Mutational analysis of a minibinder against tRNA(Ile)-lysidine synthase

The target was tRNA(Ile)-lysidine synthase from Flavobacteriaceae, possibly a single domain of it.

Target sequence: MVSNLYRIHIDFLKIEIYGFLKHRVVNQSSSFLLKKTDKIVEKPLSLVFENVIAYTSNTAQTIFVDADLLEYPLKIRPWQSGDVFYPIGLNQKKKVSKFFKDEKLSIFEKEDQWLLVSGEKIVWIIGRRADNRFRVTSKTVNILKITLK

Starting binder sequence: QSLLDKGLDIYKNYKDELAEYPQLSTKKEQIKFVVEFINVKYDGDLDDDEMNELVDEVEERYDEEEAEEEEANQ

Computed backbone of the complex, before any changes:
């Protein structure tokens, strides 16, 4: 463009408000229930569940959990104010809102964030961080691999 | 700036646009939307009771300012 940096003033607050409005008004959030037999899920996002005999370190797209700790139906739902979980790798409870702040999520990322839930417990901030309570340990018999596609 | 001040400013600037949506046809619904937005954007982590209190405070403050402006314009 020009030799100097050119700044374009954008009302980011207005963009954020309209994005939030569209998300809340047009794309109403809902829960999706998963039965134990549901191995391939396409809505609200693409998940694959696979029983495996070996596991590796979790990644953003793939986690391994102790299948026997899960209570079905599982739920996929948006996060809510007041949600708490126990991040894998930490020995303490954290509010999901605090996790978002520490990870510097935009409001768009927060509104698009899905949780995998078992009973009342968060299993996975999907695509970001697993909960420690469901981790594979030496006592785990049945390992479930969960992949975000 | 407090969550009350942020909520009031946003409601004042956007109320007419929010009112165009049938899901937000009342002042209370519009203010509730604004408070929900503020709570998420600024990591407020308010529970339902605190959210409802903030909604009431924004509405009360807005009504007071509107009444003052009407008196000033007479």

All structures and binding effects described here were predicted by computation, and none was measured experimentally.

1. Phe33→Leu/Phe37→Tyr altered two rings on the binder's second helix. Both lay against target Ile17 and Phe20, with Phe33 also reaching the target's Leu21 and Phe37 its Leu13, Glu16 and Ile107. The mutant scored far below the starting design and could not be placed reliably. A smaller side chain and an added hydroxyl may each have suited this largely nonpolar surface poorly.

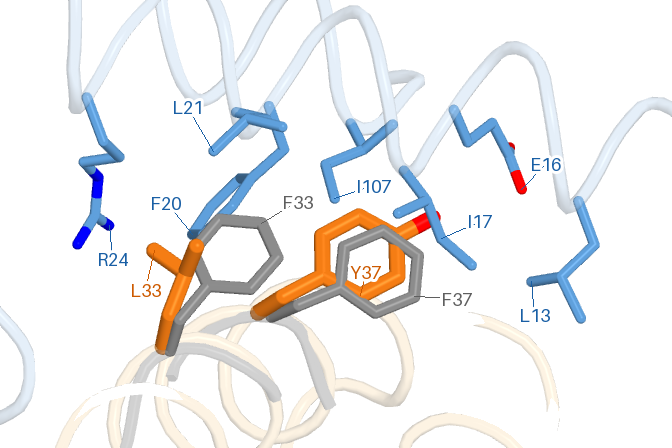
Phe33→Leu/Phe37→Tyr near target Ile17, Phe20 and Leu21, with old side chains gray, new ones orange and target residues blue. Each close-up shows one of several predicted models, with close polar atoms joined by dashes; the text counts only contacts that most of the models share.

2. Phe37→Lys/Asp43→Tyr replaced the same central ring and a loop aspartate that formed a salt bridge with target Lys110. The modelled interface deteriorated sharply, leaving no dependable binding geometry. Putting a charge among hydrophobic residues and removing an ion pair were both plausible costs.

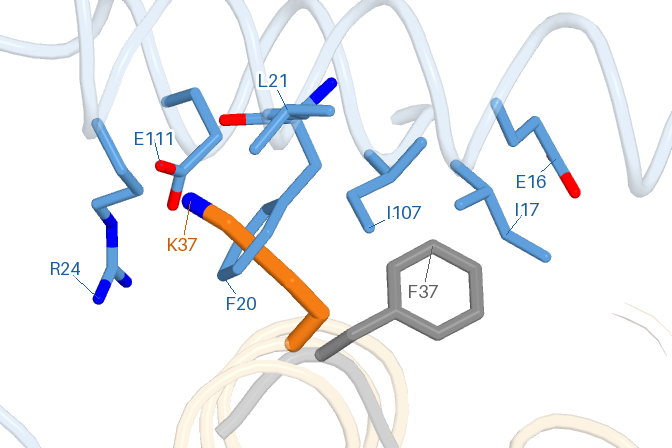
Phe37→Lys near target Glu16, Ile17, Phe20 and Ile107.

3. Tyr21→Trp/Phe37→Ile enlarged a loop residue resting on target Leu21 and made position 37 aliphatic. Predicted affinity was much lower, and the binder's position became uncertain. Isoleucine is hydrophobic but perhaps lacked the ring's breadth, although the bulky tryptophan could also have interfered.

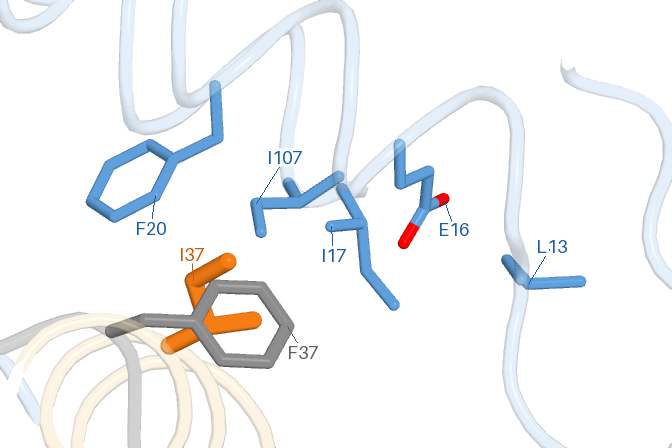
Phe37→Ile near target Leu13, Ile17, Phe20 and Ile107.

4. Tyr14→Phe/Asp45→Glu changed a first-helix ring lying against target Lys14 and Ile17, and a loop acid that paired with target Lys95 and hydrogen-bonded to target Ser97. The modelled interface improved, and this mutant became the working design. Phe14 additionally reached target Leu13, whereas Glu45 only grazed the target. Elsewhere, binder Asn13, Tyr21 and Leu24 gained contacts with target Tyr6, Val26 and Val25, respectively, while binder Glu17 and Glu36 lost their bonds to target Tyr18 and Arg24. Better nonpolar packing along the first helix may have outweighed these losses.

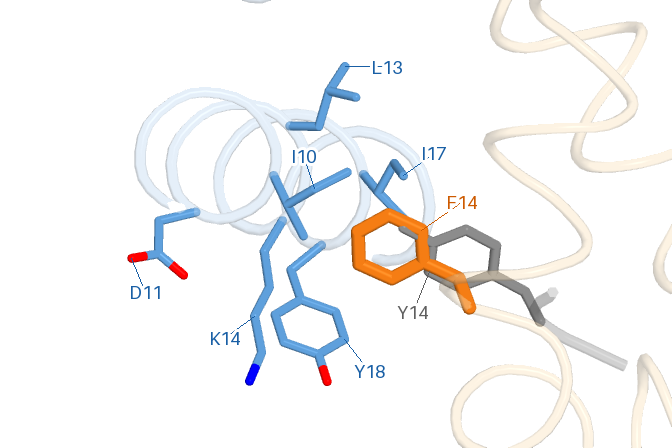
Tyr14→Phe near target Leu13, Lys14 and Ile17.

5. Glu17→Arg/Val40→Gln reversed a charge now paired with target Lys14 and replaced a second-helix valine nestled against target Phe20, Trp79, Ile107 and Lys110. The pair was predicted to weaken binding greatly, and no credible complex emerged. Arginine may have been repelled by the lysine, and glutamine brought a polar amide to a mostly hydrophobic site.

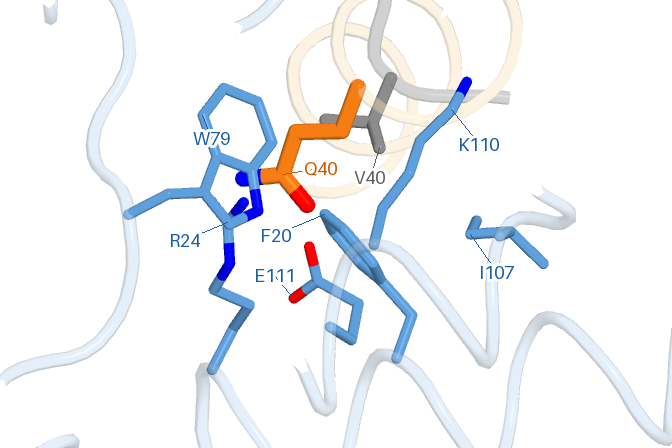
Val40→Gln near target Phe20, Trp79, Ile107 and Lys110.

6. Phe37→His/Glu45→Asp put a smaller, polar ring on the target's Leu13, Ile17 and Phe20 patch and shortened the acid that brushed its Lys95, Ser97 and Lys98. This mutant scored far below the working design, with no well-defined placement. Since the starting design had accommodated Asp45, histidine was the likelier cause.

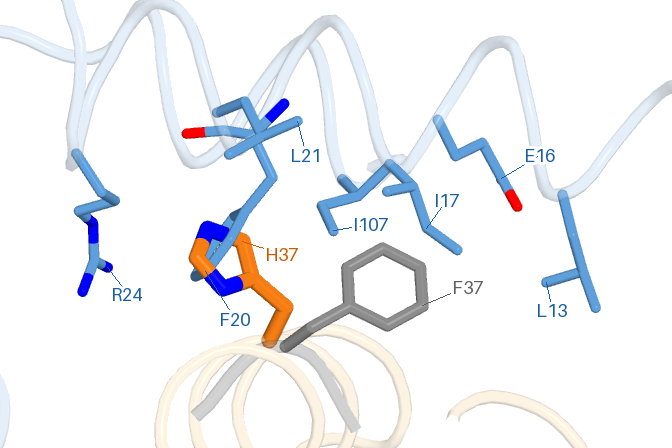
Phe37→His near target Leu13, Ile17 and Phe20.

7. Asp9→Glu/Tyr21→Phe lengthened a first-helix acid hydrogen-bonded to target Tyr6 and removed the hydroxyl from the ring touching target Leu21 and Val26. Predicted affinity was essentially unchanged, and neither mutation was kept. Glu9 added a hydrogen bond to target His9, Phe21 exchanged target Val26 for Tyr18, and binder Leu24 lost target Val25. The gains and losses apparently balanced.

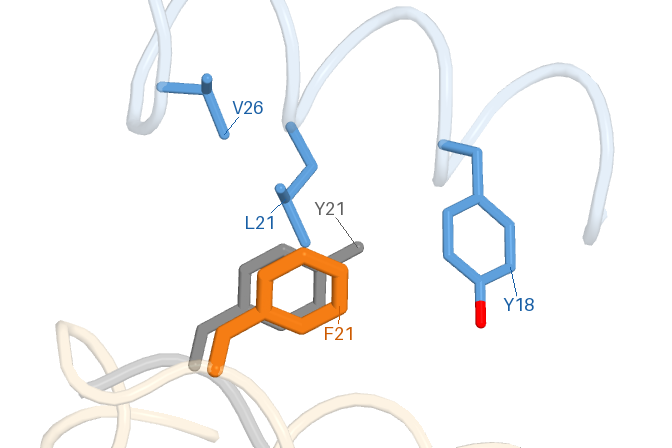
Tyr21→Phe near target Tyr18, Leu21 and Val26.

8. Glu17→Thr/Ile38→Val removed the first helix's salt bridge to target Lys14 and trimmed a second-helix residue with no consistent target contact. The mutant scored above the working design and replaced it. Thr17 settled against target Tyr18, while Val38 stayed off the interface. Compact packing may have been worth more than a flexible ion pair, though an indirect contribution from valine could not be excluded.

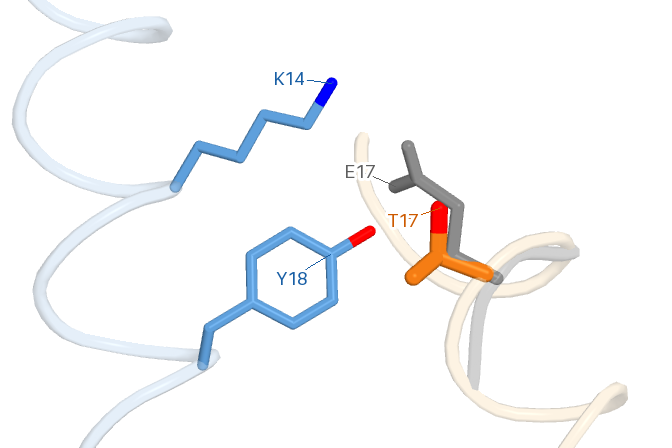
Glu17→Thr near target Lys14 and Tyr18.

9. Asn13→Tyr/Glu45→Leu replaced a first-helix amide that hydrogen-bonded to target Tyr6 and touched target Ile10, along with the loop acid near target Lys95 and Lys98. The modelled interface deteriorated severely, and the binder found no convincing position. Tyrosine may have been too large, and leucine offered the lysines no complementary charge.

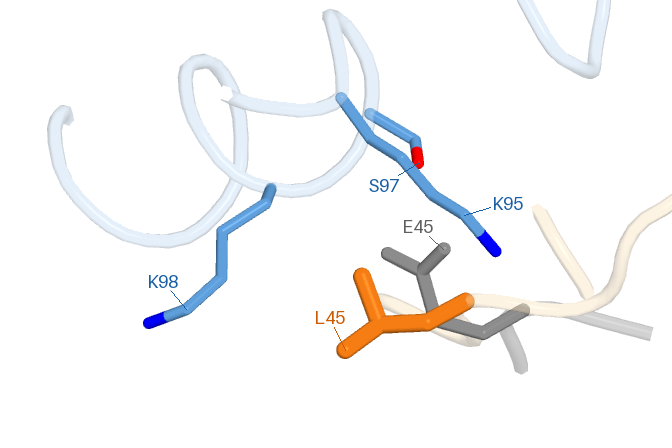
Glu45→Leu near target Lys95, Ser97 and Lys98.

10. Leu18→Phe/Tyr42→Val enlarged a first-helix residue in contact with target Leu21 and shrank a second-helix residue that only skimmed target Leu13. Predicted affinity was far lower, without a trustworthy model of the complex. These sparse contacts did not explain so large a loss; crowding at position 18 or disturbed packing within the binder were possibilities.

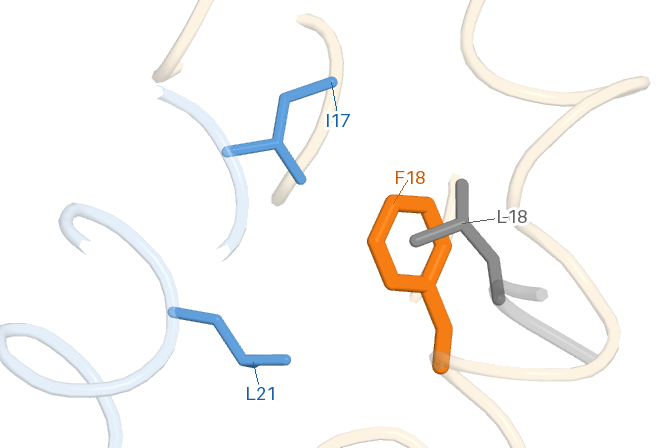
Leu18→Phe near target Ile17 and Leu21.

11. Lys41→Arg/Gly44→Ala changed a second-helix lysine that touched target Leu13 and formed a salt bridge with target Glu16, plus a loop glycine with no lasting target contact. The mutations were predicted to strengthen binding, and both entered the working design. Arg41 kept the salt bridge and lay against target Ile107 instead of Leu13. Ala44 remained uninvolved, but neighbouring Glu45 now packed against target Ser97. Arginine's broad guanidinium group may have fitted better, or alanine may have steadied the loop.

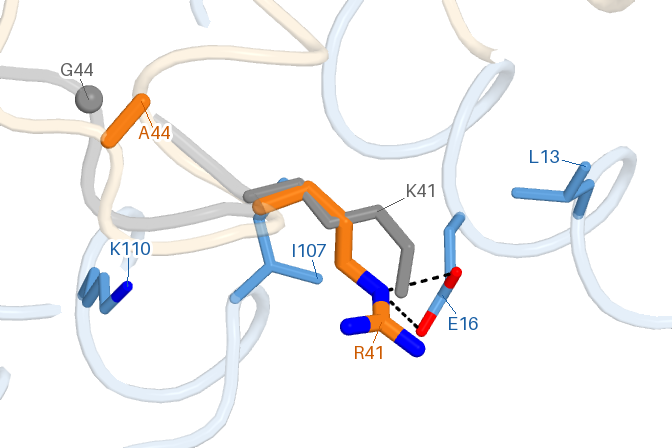
Lys41→Arg/Gly44→Ala near target Leu13, Glu16, Ile107 and Lys110.

12. Asn13→Trp/Glu45→Val replaced two hydrogen-bonding residues, the first engaging target Tyr6 and the second now engaging target Ser97 and the backbone of Lys98. The mutant scored far below the working design and had no reliable orientation. As in mutant 9, excess bulk at position 13 or lost polarity at position 45 could have been responsible.

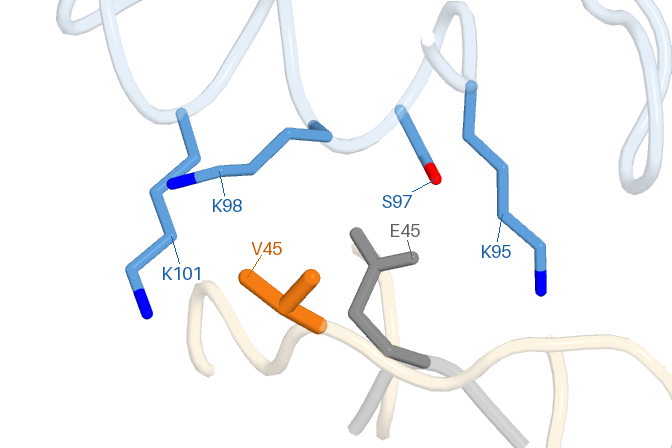
Glu45→Val near target Lys95, Ser97, Lys98 and Lys101.

13. Val40→Ile/Glu45→Ala added a carbon beside target Phe20, Trp79 and Ile107 and truncated the acid bonded to target Ser97 and Lys98. A large deterioration of the modelled interface followed. Ile40 retained valine's contacts and added packing on target Lys110, but Ala45 formed neither hydrogen bond. Despite new polar contacts from binder Glu36 and Asp43, binder Phe37 lost target Ile107, and binder Tyr21 and Gln23 loosened their hold on target Val26 and Val25. The loss of the loop's hydrogen bonds may have been compounded by a shift in the binder's seating.

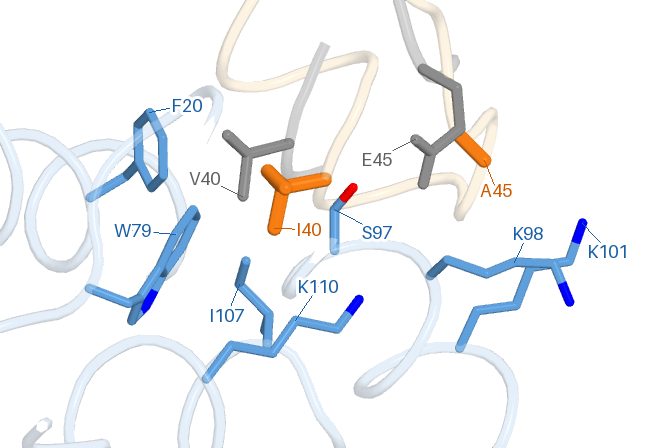
Val40→Ile/Glu45→Ala near target Phe20, Trp79, Ser97, Lys98 and Ile107.

14. Asp9→Ser/Thr17→Ile altered first-helix residues that contacted target Tyr6 and Tyr18, respectively. The mutant scored about level with the working design and was not adopted. Ile17 reached target Lys14 as well as Tyr18, but Ser9 disengaged, and binder Ile10, Asn13 and Gln23 each lost an interaction. Extra packing at position 17 may have offset these losses.

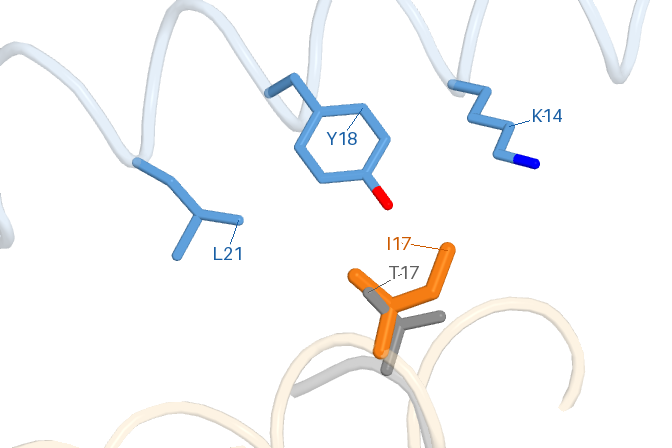
Thr17→Ile near target Lys14, Tyr18 and Leu21.

15. Phe37→Gly/Glu45→Leu removed the ring covering target Leu13, Ile17, Phe20 and Ile107, together with the carboxylate bonded to target Ser97. The combination was predicted to weaken binding drastically, and the complex was left ill-defined. Glycine probably left a cavity and destabilized the helix, while leucine's side chain could form no hydrogen bonds.

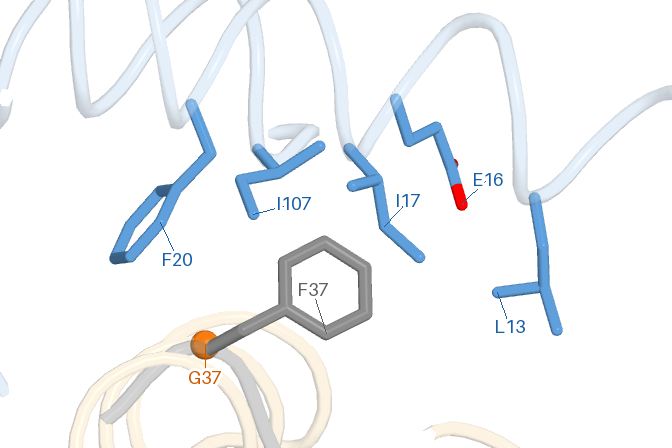
Phe37→Gly near target Leu13, Ile17, Phe20 and Ile107.

16. Leu24→Phe/Val40→Ile enlarged a loop residue touching target Val25 and the valine beside target Phe20, Trp79 and Ile107. Predicted affinity was lower, so the working design stood. Phe24 moved to target Leu21, while Ile40 reproduced valine's contacts. Binder Phe33 and Glu36 engaged target Arg24, but binder Asp9 and Asn13 lost their hydrogen bonds to target Tyr6, and binder Ile10 left target Leu13. The added bulk may have tilted the first helix away.

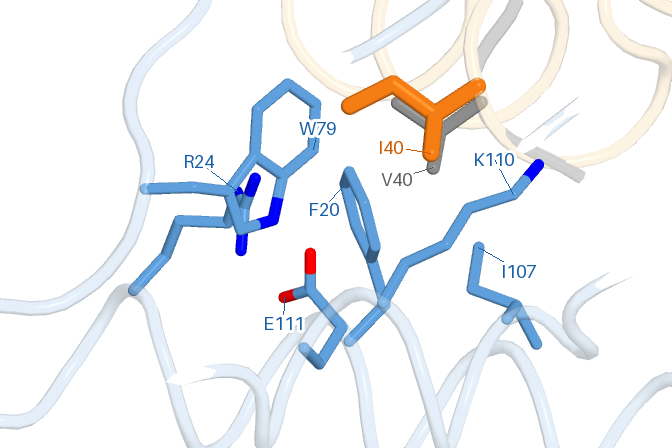
Val40→Ile near target Phe20, Trp79, Ile107 and Lys110.

17. Phe14→Trp/Phe37→Val changed two rings that shared target Leu13 and Ile17, with Phe14 also touching target Ile10 and Lys14. The modelled interface deteriorated greatly, and no placement was well supported. Tryptophan may have crowded its site, while valine probably covered too little of the hydrophobic patch.

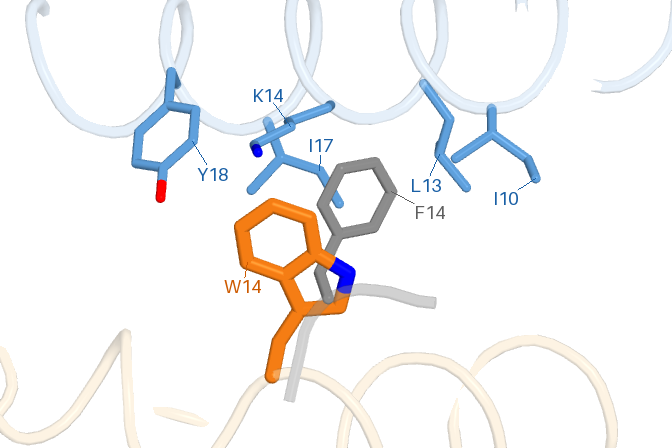
Phe14→Trp near target Ile10, Leu13, Lys14 and Ile17.

The best design overall was mutant 11, which carried Tyr14→Phe/Glu17→Thr/Ile38→Val/Lys41→Arg/Gly44→Ala/Asp45→Glu. It scored far above the starting design, and its interface was predicted with confidence.

Final binder sequence: QSLLDKGLDIYKNFKDTLAEYPQLSTKKEQIKFVVEFVNVRYDAELDDDEMNELVDEVEERYDEEEAEEEEANQ

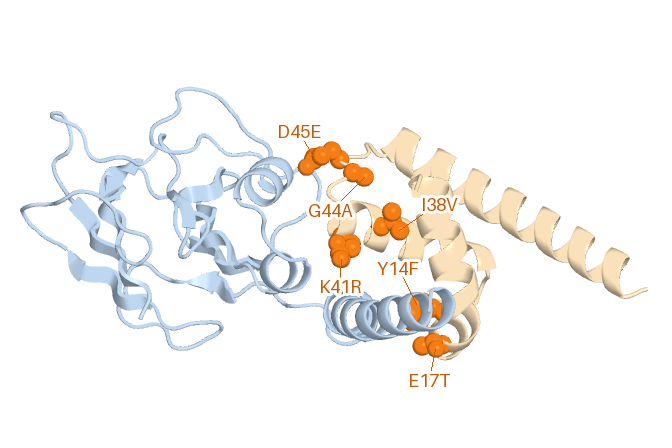
The final complex, with the target pale blue, the binder pale orange and side chains that differ from the start shown as orange spheres.

Because mutations came in pairs, preferences at single positions remained inferences. The predictions favored a hydrophobic core in which binder Phe14, Phe33 and Phe37 covered target Leu13, Ile17, Phe20 and Leu21, with compact Val40 against target Trp79 and Ile107. Binder Leu18, Tyr21 and Leu24 extended this packing across target Leu21, Val25 and Val26, and a small uncharged residue at position 17 suited target Tyr18. At the edges, the predictions favored polar partners: binder Asp9 and Asn13 for target Tyr6, Arg41 for target Glu16, Asp43 for target Lys110, and Glu45 for target Ser97 and the Lys98 backbone. They argued most consistently against replacing Phe37, and also against enlarging Asn13 or Val40 and making position 45 nonpolar.